The target was a glutathione S-transferase N-terminal domain-containing protein from Pectobacterium odoriferum.

Target sequence: MPKILGRTSSFNVQKVLWLCDELAIPFHREDWGEGYKSPQSPEFLALNPNAMIPVIQDEDFVMWESNAIIRYLTNAKDGA

Starting nanobody, numbered sequentially along the chain: EVQLVESGGGLVQPGGSLRLSCTASGMLYRIIAMGWYRQAPGNQRELAATISSRGRTDYADSVKGRFTISRDKNTVYLQMNSLKPEDTAVYYCHLFQLDRYDEGEDYWGQGTQVTVSS

Co-folded model of the target and the binder:
């Protein structure tokens, strides 16, 4: 089950969530960004050195940048 | 080409209500989500409400319980109740779809002014 790092109020995070909903992909989400845990923390920087949300974690696979994540999700589900 | 036409803005007293509507046309692809974002002078455009193709809704904390988003085919509505001066902004309709290459496309309306003042 993929984990998504990013607060729901983020425009780019919302795009990933909409895609998961469209493709019926279950996920866990953690609050990161303004008002929550900082993307500047060492823990987050180890995943995305650009300190930007969203980040997707799927087992050992880590990817950032919402457009890249969208393409990843559509290809993994044979597109919808 | 995708076009978004908003209506329903205006001037209203605190505690009043308005209903925004936005009709989308010209889509070549399935609508993934629609929503409303707002921008007050000097501020960044911020989320007000979104609705996904499967009906999942999200709201900004500042509008929860007062605003309700709904969608009927290509038209999205925002019912705004118990309006406050802080809700004064230009409200933009937003549409998200994937193109033939699975790249995300954002479309925005021209915006409709909502002014809450006594």
């Amino acid at each position: 089950m993929p984990k998504i790092l990013g607060r729901t109020s983020s425009f780019n995070v919302q795009k990933v969530l909409w895609l998961c909903d469209e493709l019926a992909i279950p996920f866990h989400r953690e609050d990161w960004g303004e008002g929550y845990k900082s993307p500047q923390s060492p823990e987050f920087l180890a995943l995305n050195p650009n300190a930007m949300i969203p980040v997707i974690q799927d087992e050992d696979f880590v990817m950032w940048e919402s457009n890249a994540i969208i393409r990843y999700l559509t290809n993994a589900k044979d597109g919808a | 080409e995708v076009q978004l036409v908003e209506s329903g803005g205006g001037l209203v007293q605190p505690g009043g209500s308005l209903r925004l509507s936005c009709t989308a046309s010209g889509m070549l692809y399935r609508i993934i989500a629609m929503g409303w974002y707002r921008q007050a002078p000097g501020n960044q455009r911020e989320l007000a409400a979104t609705i996904s193709s499967r009906g999942r809704t999200d709201y900004a904390d500042s509008v929860k319980g007062r605003f309700t988003i709904s969608r009927d085919k290509n038209t999205v509505y925002l019912q705004m109740n118990s309006l406050k001066p802080e809700d004064t902004a230009v409200y933009y309709c937003h549409l998200f779809q994937l193109d033939r290459y699975d790249e995300g496309e954002d479309y925005w309306g021209q915006g409709t002014q909502v002014t809450v003042s006594s």

All structures and binding outcomes described here were predicted by computer rather than measured.

## Mutant 1: A33M, S52A, D58N

The binder mutations A33M, S52A and D58N together far outperformed the starting design in silico. In CDR1, A33 had touched only target W18, whereas the longer methionine also reached Q14 and K15 on the same helix. In CDR2, position 52 traded a hydrogen bond to target D21 for nonpolar contact with W18. N58 stayed against target Q14, added contact with W18, and hydrogen-bonded to the backbone of T8 in place of the aspartate's bond to Q14.

Binder T50, H94 and F96 stopped packing against W18, so the surroundings of this large aromatic ring were reorganized. A closer fit around it may explain the gain, though no single mutation could be credited. This mutant became the reference, the design on which mutants were built until one surpassed it.

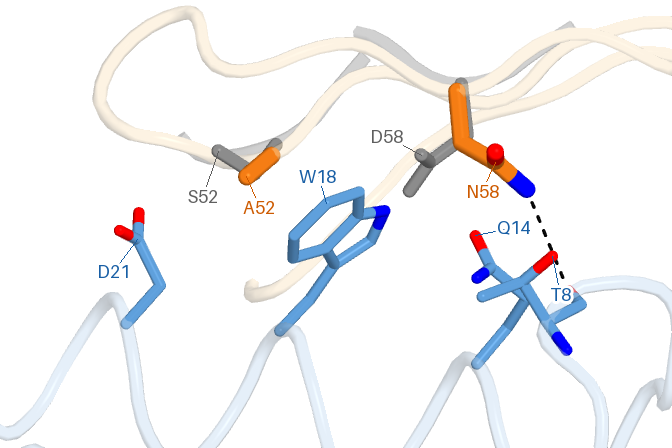
D58N and S52A near target T8, Q14, W18 and D21, with old side chains in gray, new ones in orange and target residues in blue. Only one of the repeated predictions is pictured each time, with dashes for its possible hydrogen bonds; only those that persist from model to model count as bonds in the text.

## Mutant 2: R56M

With R56M, predicted binding was much weaker than for the reference. The CDR2 arginine had both lain against target W18 and formed a salt bridge with D21. Methionine preserved the nonpolar contact but could not pair with the acid, and binder T50 also lost its hydrogen bond to W18. The charge therefore seemed to be an important part of what arginine offered.

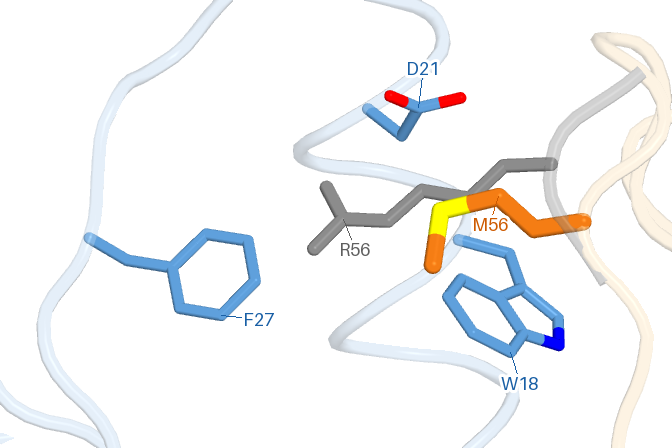
R56M with target W18, D21 and F27.

## Mutant 3: I51V

I51V was predicted to be deleterious. The CDR2 isoleucine had only grazed target W18, and valine made no lasting contact, so the interface explained little. This position usually faces into a nanobody's own fold, where removing a methyl group might unsettle the loop.

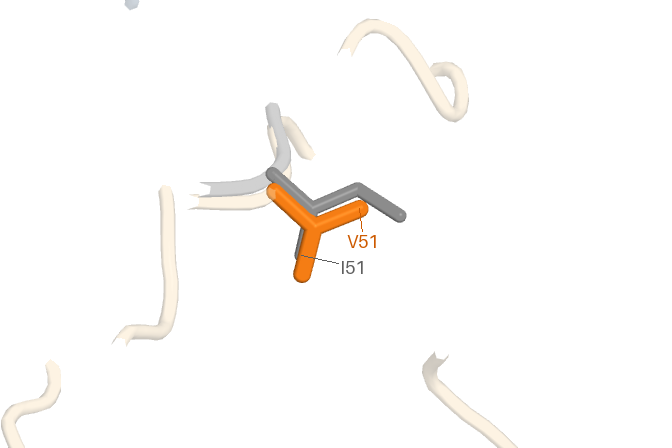
I51V, with no target residue near enough to be drawn.

## Mutant 4: R30N, I32L, M33F

Combining R30N, I32L and M33F in CDR1 was expected to hurt badly, and the mutant could not be placed reliably on the target. In the reference, R30 had formed a salt bridge with target E22, while I32 rested against W18, L19 and E22. Asparagine removed that charge, leucine moved a branch point, and phenylalanine put a rigid ring where flexible M33 had fitted. Any of these could have been responsible.

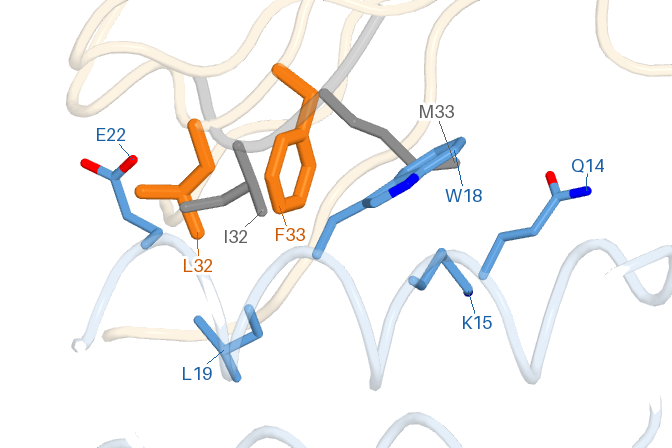
M33F and I32L with target Q14, K15, W18, L19 and E22.

## Mutant 5: I32L, R56N, D106A

The mutant carrying I32L, R56N and D106A underperformed severely in silico and yielded no dependable binding mode. Besides reshaping position 32, it removed the charges behind the salt bridges from binder R56 to target D21 and from binder D106, in CDR3, to target K15. Those losses offered a plausible explanation without proving anything about I32L.

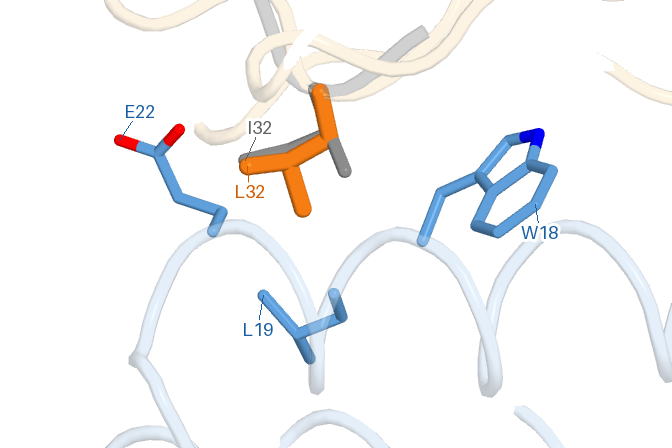
I32L with target W18, L19 and E22, the mutant overlaid on the reference pose.

## Mutant 6: A52K, R56H, L98A

A52K, R56H and L98A were jointly predicted to be highly deleterious, leaving the complex's geometry uncertain. Lysine introduced a long, charged chain where alanine had sat against target W18. Histidine, shorter than arginine and mostly uncharged, was a poor substitute opposite D21. In CDR3, L98A cut back the side chain that had covered target L19 and T74.

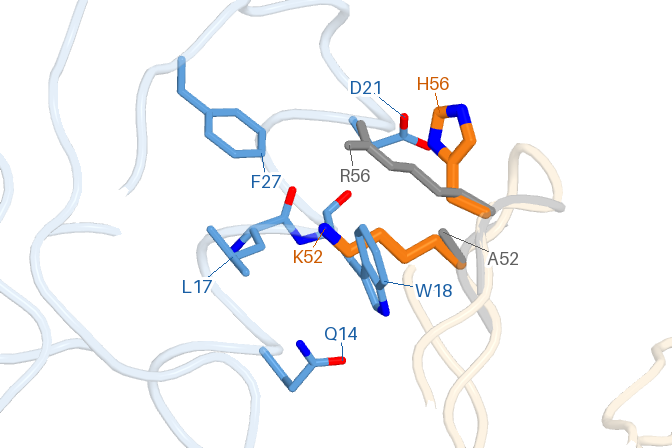
R56H and A52K with target Q14, L17, W18, D21 and F27, the mutant overlaid on the reference pose.

## Mutant 7: T50N, R54S, D106E

Predicted binding fell sharply with T50N, R54S and D106E, and no trustworthy pose emerged. Binder T50 had hydrogen-bonded to target Q14 and W18, and D106 had paired with K15, whereas R54 had only skimmed the target. Asparagine remained polar and glutamate remained acidic, but each changed the reach of its functional group, which may have mattered at such close contacts.

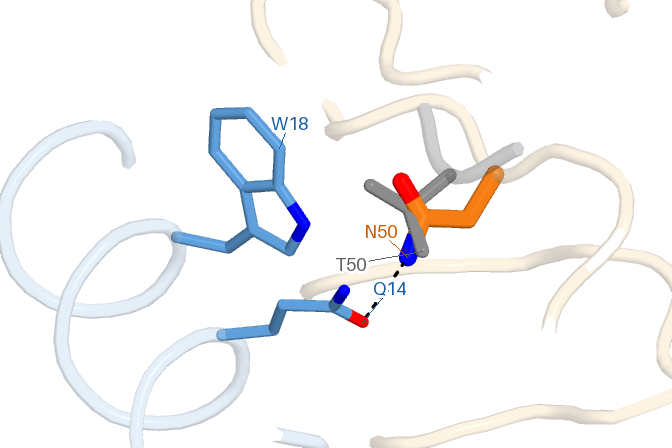
T50N with target Q14 and W18.

## Mutant 8: N58S

The single mutation N58S underperformed the reference in silico. Serine hydrogen-bonded to target Q14 and still touched W18, but the bond to the T8 backbone disappeared, as did the contact between binder L47 and Q14. The longer amide of asparagine probably bridged the target's loop and helix better than a short hydroxyl could.

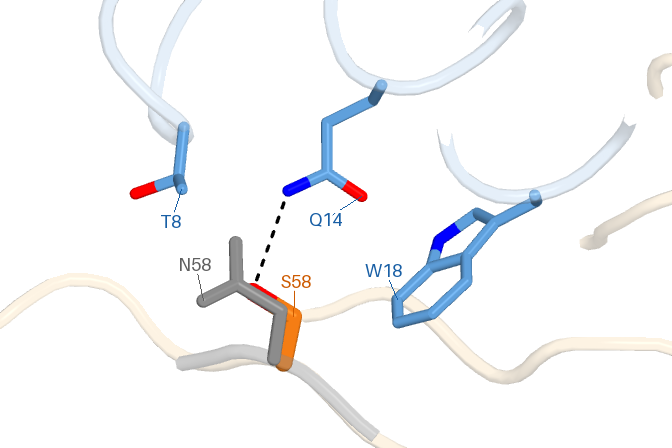
N58S with target T8, Q14 and W18.

## Mutant 9: M33T, N58H, E103R

M33T, N58H and E103R were expected to hurt considerably as a set. Threonine retained contact with target W18 but fell short of Q14 and K15, and histidine kept none of the contacts of N58. In CDR3, E103R replaced a salt bridge to target R71 with two positive charges side by side. Binder T50 also lost its hydrogen bonds, and a new one from Y37 to target Q14 apparently did not compensate.

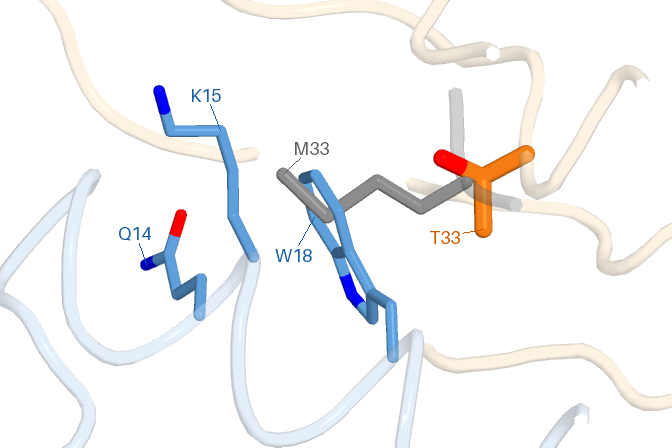
M33T with target Q14, K15 and W18.

## Mutant 10: I51L, A52P, E103G

With I51L, A52P and E103G, predicted binding was far weaker, and the nanobody's position could not be established. Proline restricts the backbone and lacks an amide hydrogen, so it may have distorted CDR2 beside target W18. Glycine removed the acid that had paired with target R71. The role of I51L could not be separated here.

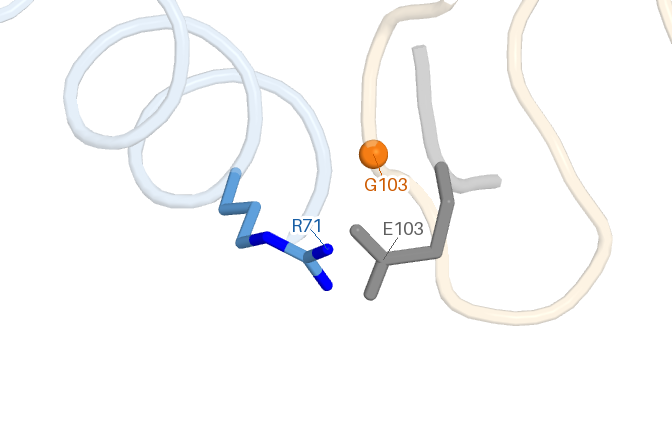
E103G with target R71.

## Mutant 11: I51L

On its own, I51L was predicted to be deleterious. Leucine lost the faint contact with target W18, although binder R54 gained contact with E22. Since both valine and leucine fell behind, the particular size and branching of isoleucine may have supported CDR2 from within.

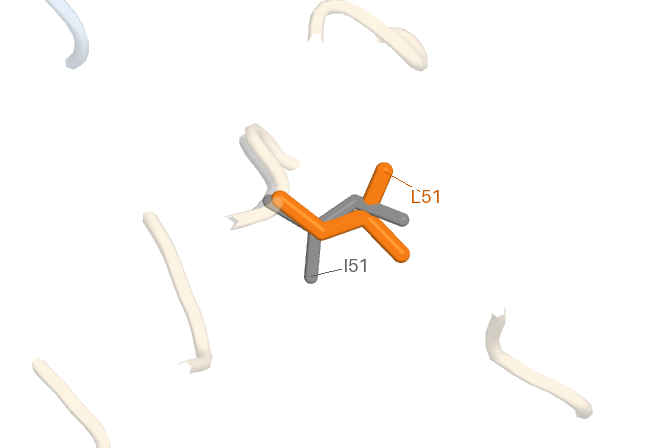
I51L, with no target residue near enough to be drawn.

## Mutant 12: M33A, A52S, N58L

The combination of M33A, A52S and N58L underperformed by a wide margin in silico. It restored two starting residues: A33 again touched only target W18, and S52 merely brushed W18 and D21. Leucine stayed against Q14 but had no side-chain group able to hydrogen-bond to T8. Binder I32 also lost target L19, and L47 lost S9 and Q14, suggesting a generally looser fit.

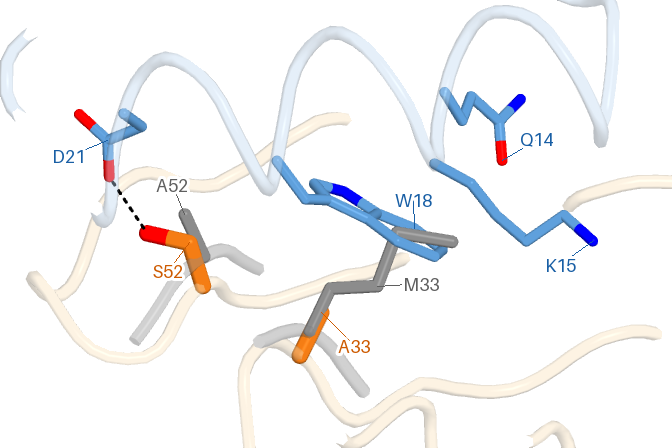
M33A and A52S with target Q14, K15, W18 and D21.

## Mutant 13: S53A

S53A was predicted to be beneficial. The CDR2 serine had hydrogen-bonded to target E22, whereas alanine made only slight contact with it, so the contacts did not explain the gain. An exposed hydrogen bond can be worth little because water offers the same interaction, and E22 already had a partner in binder R30. This mutant became the new reference, carrying A33M, S52A, S53A and D58N.

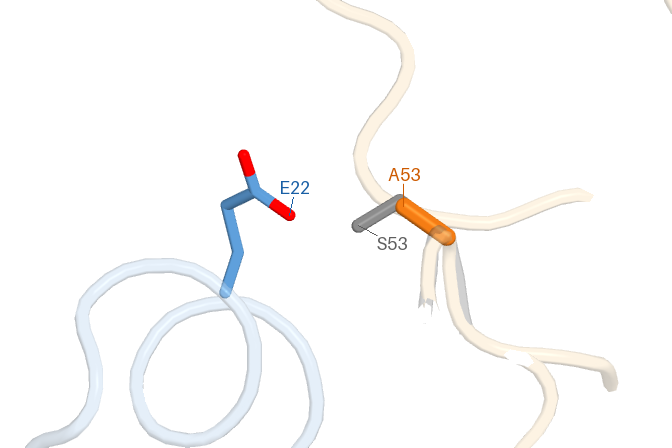
S53A with target E22.

## Mutant 14: T50S, R56L, D102K

T50S, R56L and D102K gave much weaker predicted binding than the new reference. Serine touched target W18 without the hydrogen bonds threonine had made to Q14 and W18, and binder N58 lost hold of Q14 too. Leucine gave up the salt bridge to D21. D102K removed a like-charge pairing between CDR3 and target D78, but the lysine scarcely reached the target, and any benefit was hidden.

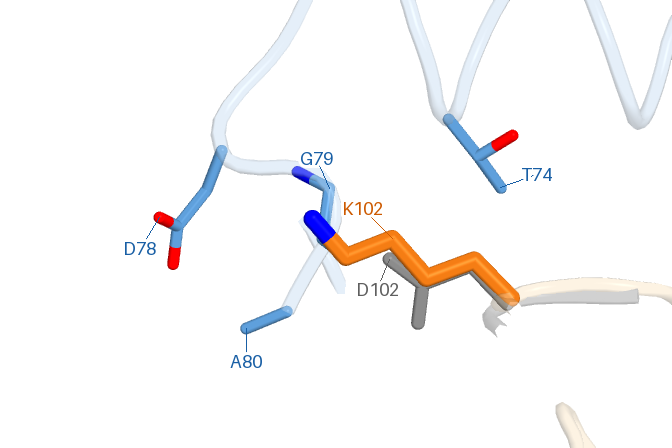
D102K with target T74, D78, G79 and A80.

## Mutant 15: A52N, D102S, D106S

Together, A52N, D102S and D106S were expected to hurt greatly, and the predicted pose was unreliable. Asparagine placed a larger, polar group at the position facing target W18. D102S removed the acid near target D78, but D106S removed the one that had paired with K15 and rested against F11. The changes at 52 and 106 were the likelier causes.

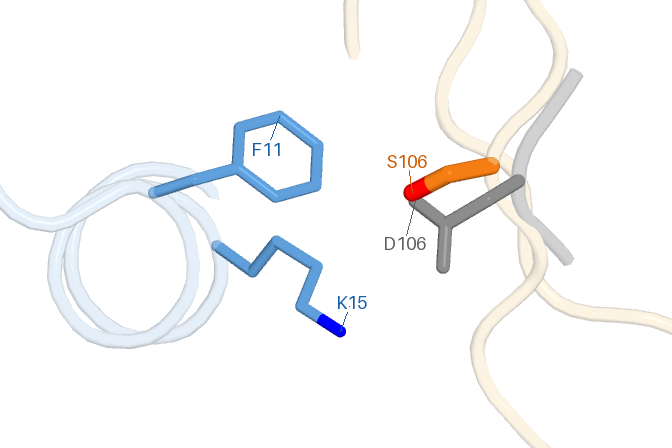
D106S with target F11 and K15.

## Mutant 16: H94W

H94W alone was predicted to be strongly deleterious, with no credible arrangement of the complex. H94, at the base of CDR3, had contacted target F11, as had the framework residues Y37 and W108. An aromatic partner suits phenylalanine in principle, but tryptophan's double ring was probably too large for this already occupied space.

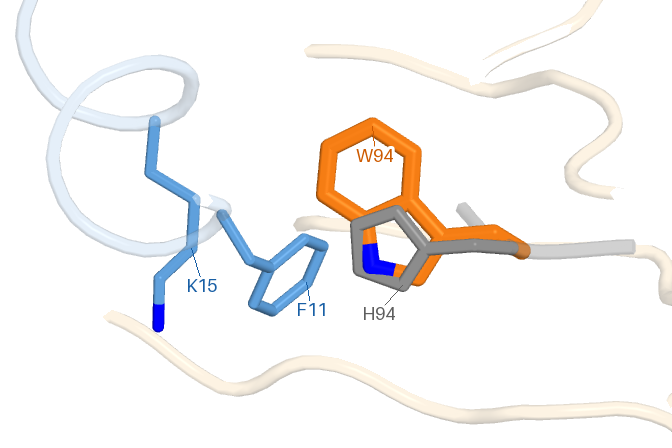
H94W with target F11 and K15.

## Mutant 17: A52S, T57P, E103Q

The mutant with A52S, T57P and E103Q lagged far behind the reference in silico. Serine still touched target W18, while proline lost the marginal contact T57 had made there and may have strained CDR2. Glutamine, similar to glutamate in size but uncharged, no longer engaged target R71. Binder M33 also lost target K15, and N58 lost its bond to T8, so the disturbance spread beyond the mutated positions.

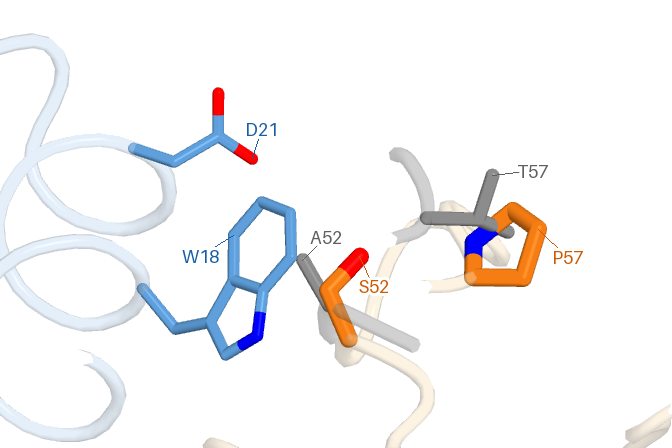
A52S and T57P with target W18 and D21.

## Mutant 18: F96L, L98H, D102E

F96L, L98H and D102E, all in CDR3, made predicted binding much weaker and left the binding mode unresolved. F96 had lain against target K15 and I70, and L98 against L19 and T74. A smaller side chain at 96 and a more polar one at 98 may have covered this largely nonpolar surface less well, while glutamate kept a negative charge at the position near target D78.

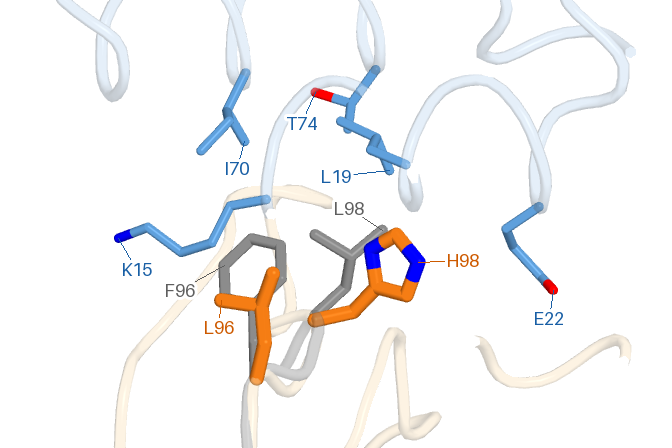
F96L and L98H with target K15, L19, E22, I70 and T74, the mutant overlaid on the reference pose.

## The final design

Mutant 13 was the best design overall. With A33M, S52A, S53A and D58N, it far outperformed the starting nanobody in silico, and its interface was predicted with confidence.

Final sequence: EVQLVESGGGLVQPGGSLRLSCTASGMLYRIIMMGWYRQAPGNQRELAATIAARGRTNYADSVKGRFTISRDKNTVYLQMNSLKPEDTAVYYCHLFQLDRYDEGEDYWGQGTQVTVSS

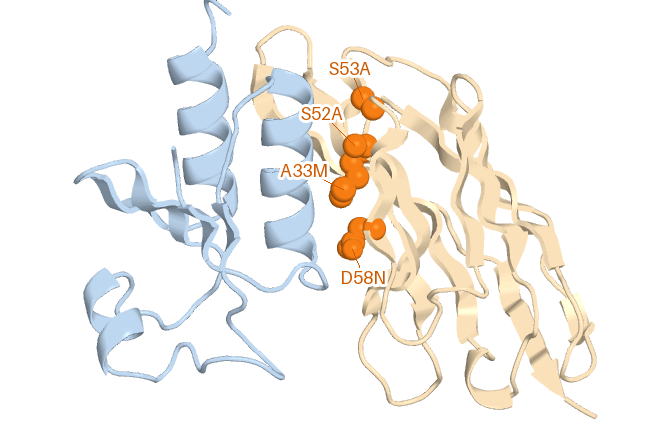
The whole final complex, with the target in pale blue, the binder in pale orange and side chains that differ from the start as orange spheres.

## What the predictions favored

The predictions favored a close fit around target W18 and its helix, provided by binder I32, a long, flexible M33 and a small, nonpolar A52. Beside them, T50 hydrogen-bonded to target Q14 and W18, and the amide of N58 linked Q14 with the T8 backbone. Binder Y37, H94 and W108 met target F11, while hydrophobic F96 and L98 covered the surface around I70, L19 and T74.

Complementary charges accompanied this packing: binder R30 and R54 paired with target E22, R56 with D21, D106 with K15, and E103 with R71. Single mutations supported arginine at 56, isoleucine at 51, asparagine at 58, histidine at 94 and alanine over serine at 53. The other preferences rested on contacts and combined mutations, so they were less certain, and the best residue at 102, near target D78, remained unknown.

The predictions argued against removing the charge at 56, adding bulk at 94, shortening 58, or making even conservative substitutions at 51. More tentatively, they disfavored larger or polar residues at 52, prolines in CDR2, and loss of the acids at 103 and 106.